# Designing a minibinder against a C40 family peptidase: what each mutation did

The target is a C40 family peptidase from Enterobacterales, and the binder is a 73-residue minibinder. Structures and binding effects alike are model predictions here, so experiments could turn out differently.

Target: MSKFYSKWKGVKYKWGGTSMAGIDCSAFTREAFKKLHISLPRTTTEQIKHGTEVQKSNLKIGDLVFFKTTPQQRHVGIYVGNGKFMHASSSKGVTISSLDNPYWVEHYELSKRITS

Starting binder: GEMMSMEEFLELMREMARENPGRSSKYYEKFFKAFENGGYEELLEEALEEGEEYDEDFLLFIAIVLIYLNRNS

The predicted pose of the binder on its target:
């Protein structure tokens, strides 16, 4: 069992028998936007359909960044400027990572700007 | 209406801070003072550079602030 640690409103991140990593990352983005009264769907596969596609070179703070970590799994985070994004990582919980990191460069899929 | 006012936003963020104090609790009040009086951009930049020092609740708080400030740009 990997050590998942997320303390968002006392809810602990748990690994299940399904592909939970994509769901947990999309729960983080969903909770962030929910506080601003913006409803996002629960899964990365549905979240990627929201908003307007933006090029990586045109990212602004608050844009969603999507990755295909495996052929069957998608990951999502929130761009926070300076080439960095915030996301719920299965190994580290909520953390900040670089879009210039080779792993994230390799798996980058697309980005979306969410408008109401 | 559709856009959350600054006052509504700050009230929601104060509620969130009250519900999730954690080890980062001293930083919430520092942020609110800077947000109202100016200088919060430097605090946000510092949080992004030193994010590993903050708990997950405070990082989510920062994400929400960043999204709000950038929604209409």
């Amino acid at each position: 069992m990997s050590k998942f640690y997320s303390k968002w409103k006392g809810v602990k991140y748990k690994w299940g028998g399904t592909s939970m990593a994509g769901i947990d990352c999309s729960a983080f983005t969903r909770e962030a936007f929910k506080k601003l009264h913006i409803s996002l769907p629960r899964t990365t596969t549905e979240q990627i359909k929201h908003g307007t596609e933006v090029q990586k070179s045109n990212l602004k703070i608050g844009d969603l960044v999507f990755f295909k970590t495996t052929p069957q799994q998608r990951h999502v985070g929130i761009y926070v400027g300076n080439g960095k994004f915030m996301h719920a990582s299965s190994s580290k919980g909520v953390t900040i990572s670089s879009l210039d990191n080779p792993y994230w460069v390799e798996h980058y899929e697309l980005s979306k700007r969410i408008t109401s | 209406g559709e856009m959350m006012s600054m006052e509504e936003f700050l009230e929601l963020m104060r509620e969130m801070a009250r519900e999730n104090p954690g080890r980062s609790s001293k930083y919430y009040e520092k942020f609110f003072k800077a947000f109202e009086n100016g200088g919060y951009e430097e605090l946000l930049e510092e949080a992004l550079e030193e994010g590993e020092e903050y708990d997950e609740d405070f990082l989510l708080f920062i994400a929400i602030v960043l999204i709000y400030l950038n929604r209409n740009s």

The site poses a mixed chemical problem. Phe28, Ala32, Leu36, Ile61, Val80, Met86 and Val94 of the target offer greasy surface, while Lys35 and Lys60 bring positive charge and strand backbone offers hydrogen bonds. A binder has to cover the grease without leaving polar groups unsatisfied. The starting binder did most of this with helix 4, helped by Met4, Phe9 and Leu48. Each trial below was compared with the running best, and the change comes first so you can guess the result.

## 1. E56D and N70D

Both mutations were in helix 4. Glu56 touched target Gly93 and Val94 and hydrogen-bonded to the backbone of Val94; Asn70 touched Ile61 and hydrogen-bonded to its backbone.

Tried E56D with N70D; binding to the target held about steady, per the model, so the running best stayed as it was. The pose shifted. Asp56 kept its hydrogen bond and added Tyr13, while Asp70 kept Ile61 but lost its hydrogen bond. Perhaps the gain and loss roughly cancelled.

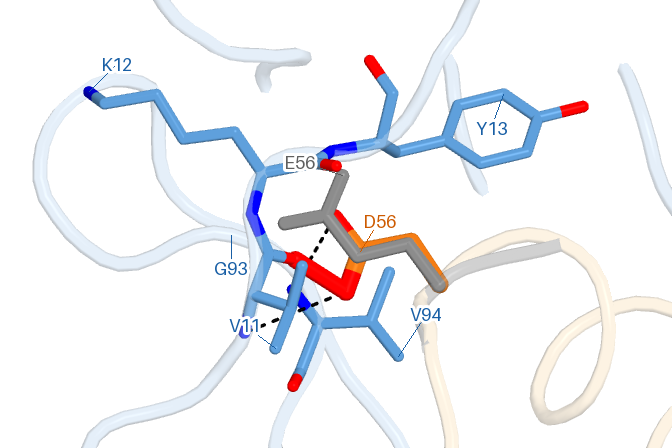
Close-up of E56D, with the old binder laid onto the new pose: old side chain gray, new one orange, and target residues including Tyr13, Gly93 and Val94 blue. The close-ups each come from a single predicted structure, whose polar contacts are dashed; the text goes by what most predictions agree on, which may be fewer bonds.

## 2. L60F, L66A and R71Q

These three mutations also fell in helix 4. Leu60 sat against target Trp8, Phe28 and Ala32, Leu66 against Ile61 and Val80, and Arg71 against Ile38.

The binder bearing L60F, L66A and R71Q was predicted to stick to the target better than the running best, so all three were carried forward. Phe60 now covered Trp15, Phe28, Glu31, Ala32 and Lys35. Ala66 made only slight contact, and Gln71 kept Ile38 while hydrogen-bonding to Ser116 and the backbone of Ile114. A larger aromatic ring and a neutral polar side chain plausibly suited their surroundings, but the trial can't say which mutation mattered.

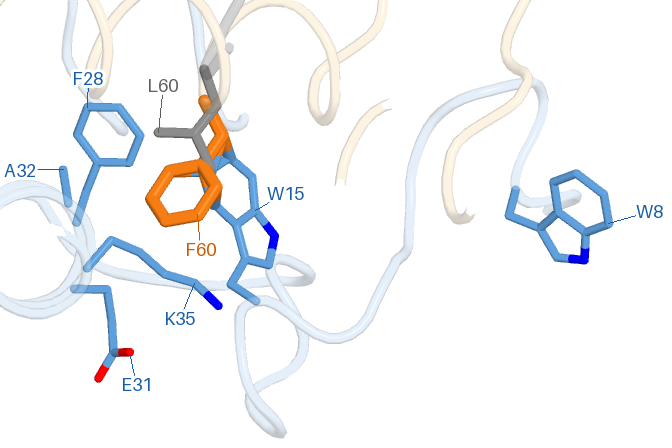
Close-up of L60F with target residues Trp8, Trp15, Phe28, Glu31, Ala32 and Lys35.

## 3. Y68S

Tyr68, in helix 4, lay against target Leu36.

The way I see it, Y68S was a loss for predicted binding, and the running best kept its tyrosine. Ser68 hardly reached Leu36, and the binder's Phe9 lost its contact with that leucine too. The likely reason is that a small polar side chain covers far less greasy surface than an aromatic one.

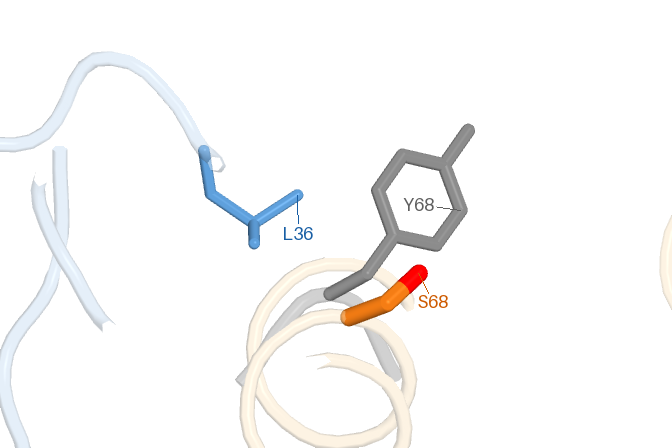
Close-up of Y68S with target residue Leu36.

## 4. S73Q

Ser73, in the loop at the binder's C-terminal end, hydrogen-bonded to target Lys60.

QC pass, mutation S73Q, predicted affinity flag: flat. Ser73 therefore stayed in the running best. Gln73 kept the hydrogen bond and also lay against Lys60, while the binder's Gln71 picked up a hydrogen bond to the backbone of Ser116. Both side chains are polar and uncharged, which may be why the swap changed so little.

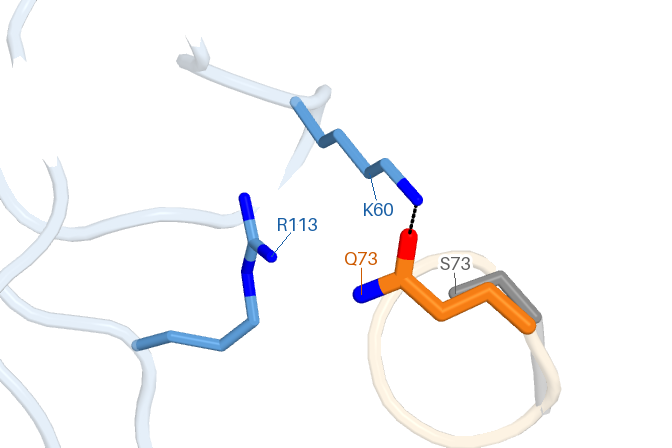
Close-up of S73Q with target residues Lys60 and Arg113.

## 5. E56R, N70H and Q71H

All three positions were in helix 4 and made polar contacts. Glu56 hydrogen-bonded to the backbone of target Val94, Asn70 to Asp63 and the backbone of Ile61, and Gln71 to Ser116 and the backbone of Ile114.

Predicted binding verdict, E56R, N70H and Q71H in the binder: much worsened. None was kept. The model could not place the new side chains reliably, so their contacts can't be read. Replacing an acid with a base and two small amides with bulkier rings may have upset this polar network, but the blame can't be divided.

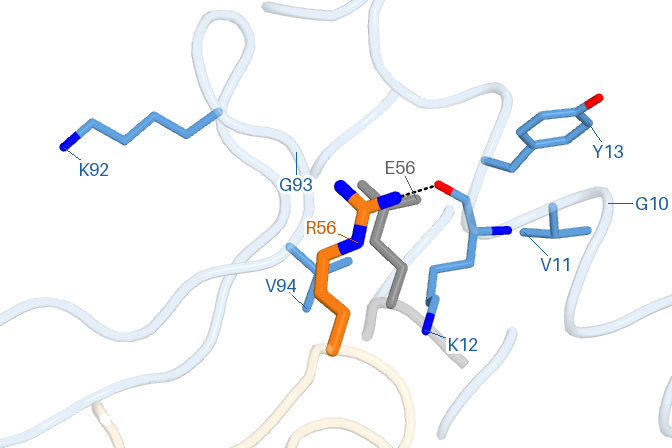
Close-up of E56R with target residues including Tyr13, Lys92, Gly93 and Val94.

## 6. E2Y, D55I and E56M

Glu2, in the N-terminal loop, only grazed target His37. Asp55, in the loop before helix 4, had no steady contact, and Glu56 still held the backbone of Val94.

Tried E2Y, D55I and E56M; binding to the target dropped, per the model, and the running best was unchanged. Tyr2 gained Leu36, but Met56 kept only its contact with Val94. Methionine's side chain can't replace glutamate's hydrogen bond, a plausible part of the loss. The effects of the other two can't be separated from it.

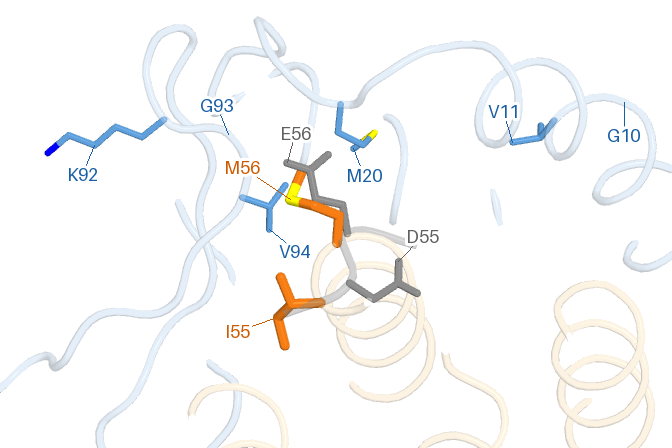
Close-up of E56M and D55I with target residues including Met20, Lys92, Gly93 and Val94.

## 7. G51A

Gly51, in the loop between helices 3 and 4, had no steady contact with the target.

The binder bearing G51A was predicted to stick to the target better than the running best, so Ala51 was carried forward. Its new methyl group only just met Ile96. A little added nonpolar surface fits that neighbor, though such a faint contact hardly explains the gain by itself.

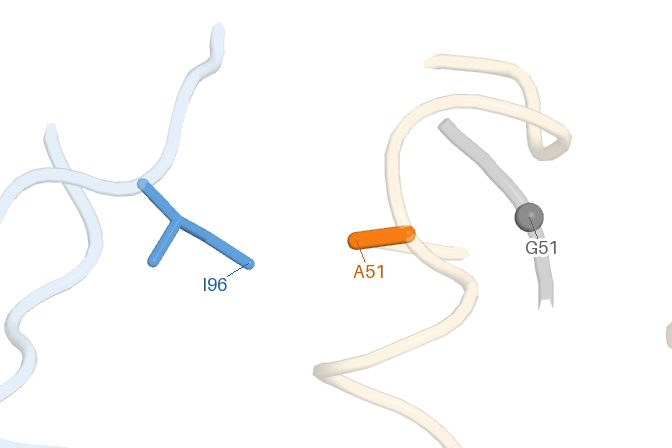
Close-up of G51A, with the old binder laid onto the new pose, and target residue Ile96.

## 8. I64V

Ile64, in helix 4, rested on target Lys35 and Leu36.

The way I see it, I64V was a non-event for predicted binding, and the running best kept isoleucine. Val64 held both contacts and added Ala32. The two side chains are both branched and greasy, differing by one carbon, so similar behavior is unsurprising.

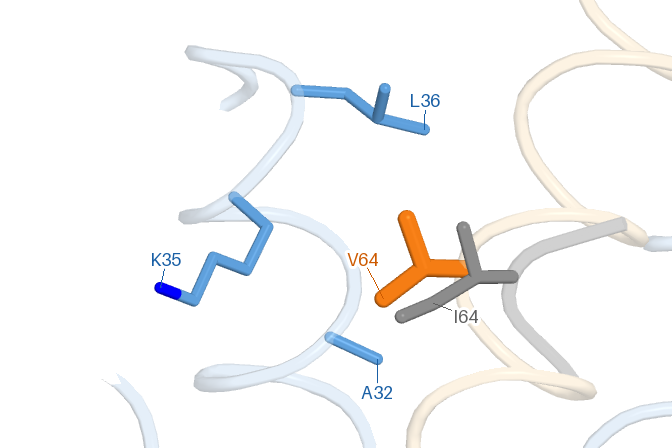
Close-up of I64V with target residues Ala32, Lys35 and Leu36.

## 9. I64V and S73Q

Here two mutations already seen separately were combined. Ile64 touched Lys35 and Leu36 of the target, and Ser73 now only brushed Lys60.

QC pass, mutations I64V and S73Q, predicted affinity flag: flat again. Neither was carried forward. Val64 touched Ala32, Lys35 and Leu36, while Gln73 both touched and hydrogen-bonded to Lys60. Both swaps conserve character, greasy for greasy and polar for polar, which probably explains the small effect.

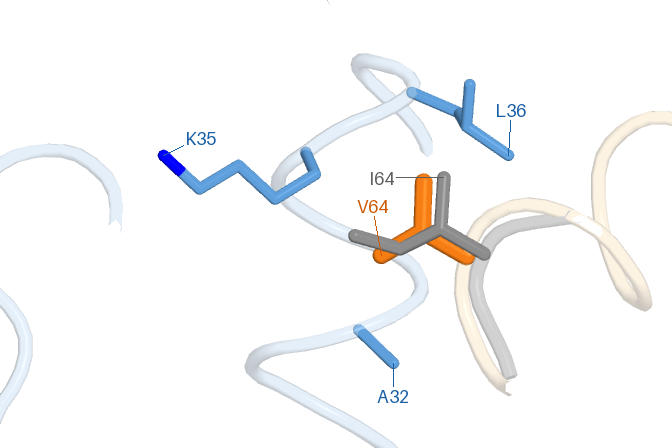
Close-up of I64V with target residues Ala32, Lys35 and Leu36.

## 10. E41W and N70H

Glu41, in helix 3, lay against target Ile61. Asn70, in helix 4, touched Ile61 and Gly62 and hydrogen-bonded to Asp63 and the backbone of Ile61.

Predicted binding verdict, E41W and N70H in the binder: much worsened. The running best kept Glu41 and Asn70. Trp41 lost steady contact with the target. His70 kept the backbone hydrogen bond but lost Asp63 and met Lys60 and Arg113 instead. The pose shifted, and Glu56 lost its hydrogen bond to Val94. Bulkier rings at both positions may have forced that shift, though neither can be blamed alone.

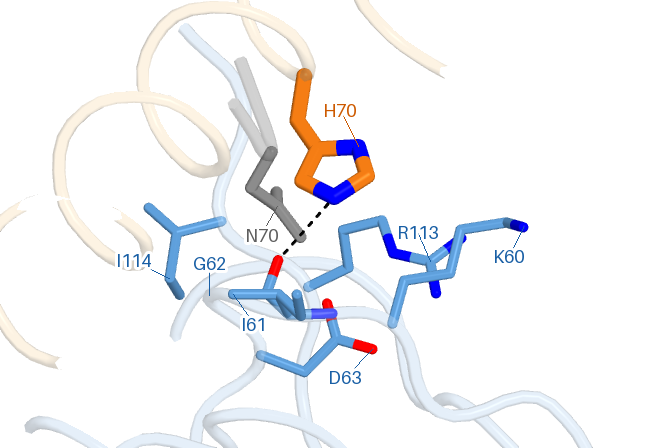
Close-up of N70H with target residues including Lys60, Ile61, Asp63 and Arg113.

## 11. E2Q, D55F and Q71E

Glu2 and Asp55 sat in loops and only grazed target Ser116 and Tyr5. Gln71, in helix 4, touched Ile38 and hydrogen-bonded to the backbone of Ile114.

Tried E2Q, D55F and Q71E; binding to the target dropped sharply, per the model, and all three were discarded. Glu71 hydrogen-bonded to Ser116 but lost Ile38 and Ile114, and Glu56 lost its hydrogen bond to Val94. Gln71's neutral amide may suit this spot better than a charged acid, but the three effects remain tangled.

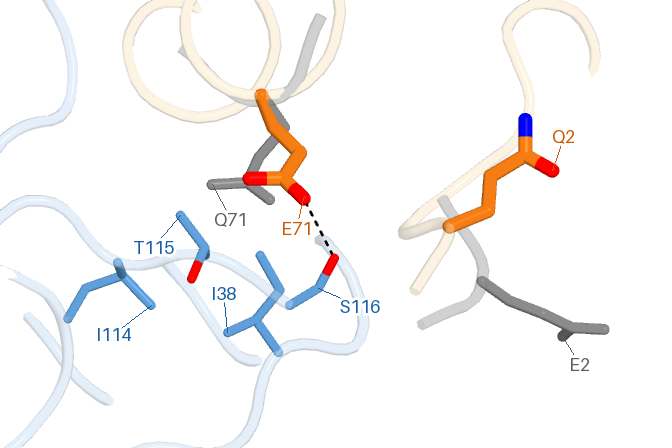
Close-up of Q71E and E2Q with target residues Ile38, Ile114, Thr115 and Ser116.

## 12. F60K and A66Y

Phe60, in helix 4, covered target Met20, Phe28, Glu31, Ala32 and Lys35. Ala66, on the same helix, lightly touched Ile61, Gly62, Tyr79 and Val80.

The binder bearing F60K and A66Y was predicted to stick to the target far worse than the running best, which stayed as it was. Neither new side chain had a trustworthy position. Lysine brings a positive charge to a largely greasy patch that already contains Lys35, a likely problem, but A66Y may have contributed just as much.

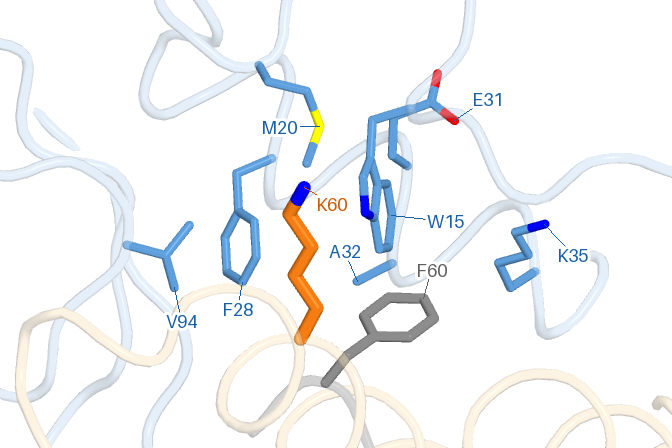
Close-up of F60K with target residues including Met20, Phe28, Glu31, Ala32 and Lys35.

## 13. P21G and D57N

Pro21, in a loop, and Asp57, near the start of helix 4, both lacked steady contact with the target.

The way I see it, P21G with D57N was a gain for predicted binding, and both were carried forward. Gly21 still touched nothing, Asn57 only brushed Tyr13, and the binder's Ala63 lost Phe28. These contacts don't explain the improvement, and neither mutation can claim it alone.

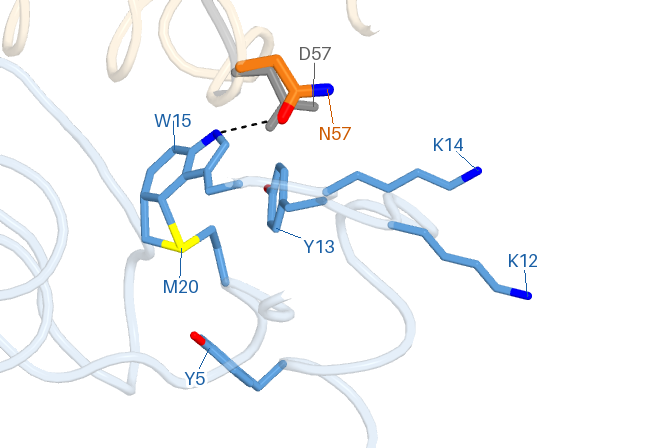
Close-up of D57N with target residues including Tyr5, Lys12, Tyr13 and Met20.

## 14. R23E and D55N

Arg23, in helix 2, and Asp55, in the loop before helix 4, had no steady contact with the target.

QC pass, mutations R23E and D55N, predicted affinity flag: down. Both were dropped. The new residues made no steady contacts either, but the pose shifted. The binder's Tyr40 gained Ile61 and Val80, while Met4 lost His37, Leu44 lost Ile61 and Glu45 lost its hydrogen bond to Asn82. The lost contacts may have outweighed the new ones.

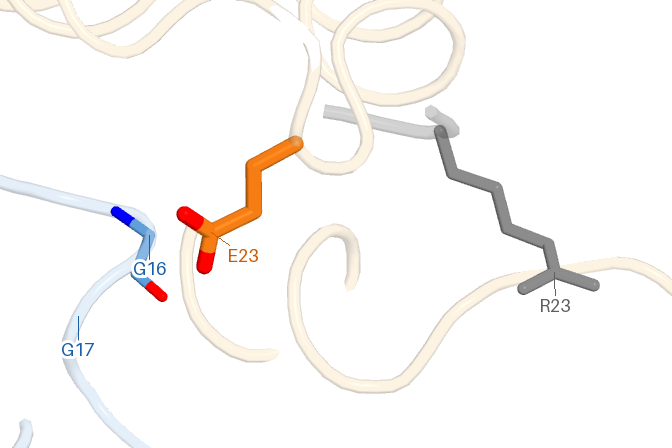
Close-up of R23E, with the old binder laid onto the new pose, and target residues Gly16 and Gly17.

## 15. R23E and E56D

Arg23 again touched nothing steadily. Glu56 lay against target Tyr13 and Val94 and hydrogen-bonded to the backbone of Val94.

Predicted binding verdict, R23E and E56D in the binder: much worsened. The running best kept Arg23 and Glu56. Asp56 retained Val94 but lost Tyr13 and the hydrogen bond. Met4 lost His37 and Leu44 lost Ile61, while Ala63 gained Phe28. Aspartate's shorter side chain may explain the losses at 56, but not how much R23E added.

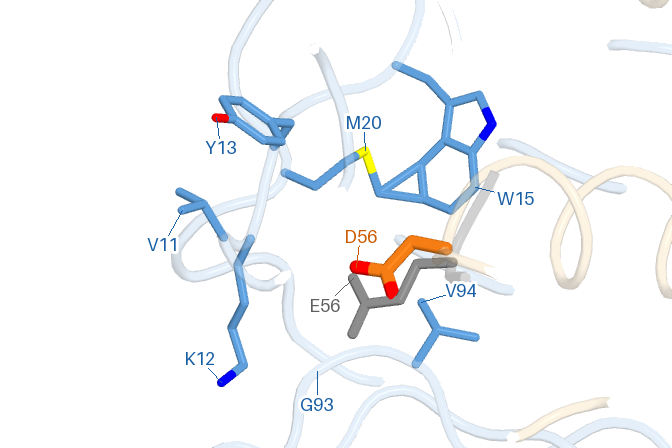
Close-up of E56D with target residues including Tyr13, Met20, Gly93 and Val94.

## 16. E56D

This time Glu56 was changed alone, from the same contacts with target Tyr13 and Val94.

Tried E56D; binding to the target dropped sharply, per the model, so glutamate stayed. Asp56 still touched Val94 but lost Tyr13 and the backbone hydrogen bond. The charge was unchanged, so the shorter reach is the likely cause. In the first trial's shifted pose, aspartate had kept both interactions.

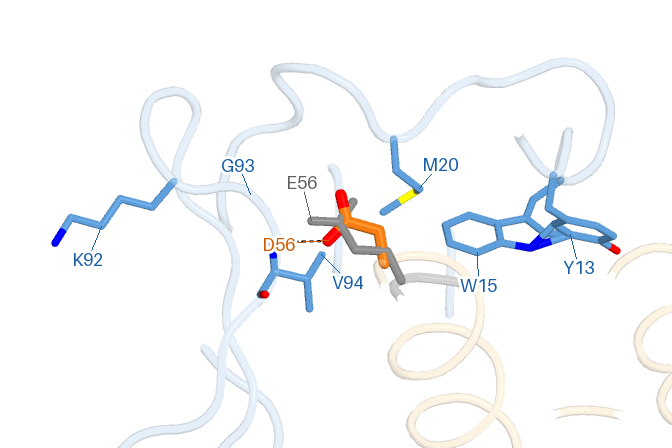
Close-up of E56D with target residues including Tyr13, Lys92, Gly93 and Val94.

## 17. R23E

Arg23 was also changed alone. It had no steady contact with the target.

The binder bearing R23E was predicted to stick to the target far worse than the running best, so arginine stayed. Glu23 touched nothing, and the only listed loss was Met4's contact with His37. That seems too little to explain so large a drop. The mutation reverses a charge, but the contacts don't show why that mattered.

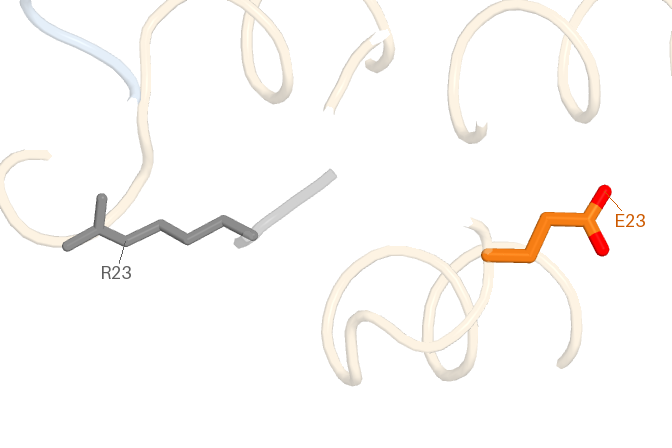
Close-up of R23E, with the old binder laid onto the new pose and no target residue close enough to be drawn.

## 18. E56D and I64V

Glu56 held target Tyr13 and Val94, including the backbone hydrogen bond, and Ile64 rested on Ala32, Lys35 and Leu36.

The way I see it, E56D with I64V was a loss for predicted binding, and neither was kept. Asp56 again lost Tyr13 and the hydrogen bond, while Val64 kept all three of its contacts and Ala63 gained Phe28. The shorter acid is the likelier culprit, since I64V alone had changed little on an earlier background.

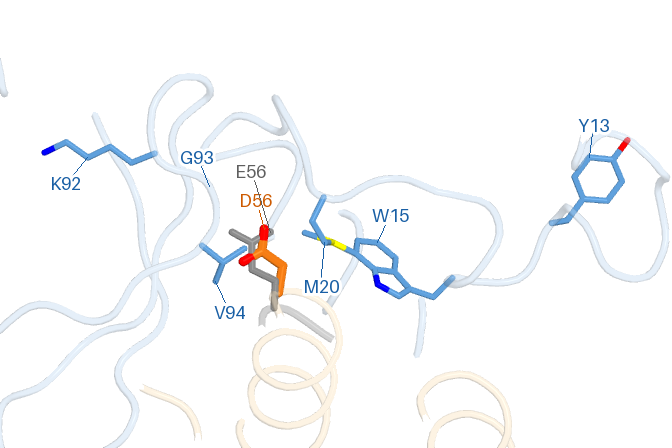
Close-up of E56D with target residues including Tyr13, Lys92, Gly93 and Val94.

## The final design

The best design overall was the one from trial 13, carrying P21G, G51A, D57N, L60F, L66A and R71Q. It was predicted to bind far better than the starting binder.

Final binder: GEMMSMEEFLELMREMARENGGRSSKYYEKFFKAFENGGYEELLEEALEEAEEYDENFLFFIAIVAIYLNQNS

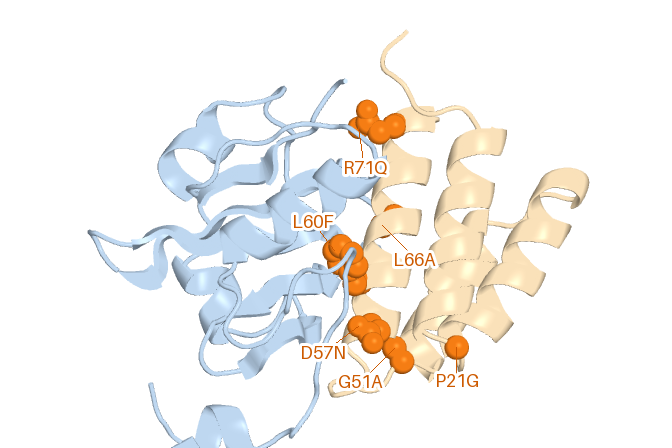
The whole final complex, with the target pale blue, the binder pale orange, and the side chains that differ from the start shown as orange spheres.

## What this target wants from a binder

The predictions favor a helix 4 that is greasy along much of its contact face and carefully polar at certain points. Leu59, Phe60, Ile64 and Ile67 cover much of the target's nonpolar surface. Position 64 accepts isoleucine or valine. Position 68 favors tyrosine over serine. Phenylalanine at 60 and alanine at 66 arrived in a successful set, while lysine and tyrosine there failed together, so those preferences are less certain.

Position 56 favors glutamate, which reaches Tyr13 and the backbone of Val94. Aspartate did badly alone in the later background, though it was tolerated alongside N70D at the start. Asn70 suits Ile61 and Asp63; histidine there appeared only in failing sets. Gln71 looks preferable to histidine or glutamate, again without an isolated test. Position 73 tolerates serine or glutamine beside Lys60.

Elsewhere, Met4, Phe9 and Leu12 supply nonpolar contacts around Lys35, Leu36 and His37, and Leu44 and Leu48 do so around Ile61, Val80 and Ile96, though none of these was mutated. Alanine at 51 is favored over glycine. Arg23 is worth keeping despite its lack of contact, for reasons the model leaves unclear. Above all, the predictions advise against shortening Glu56 or trading Tyr68 for a small polar residue.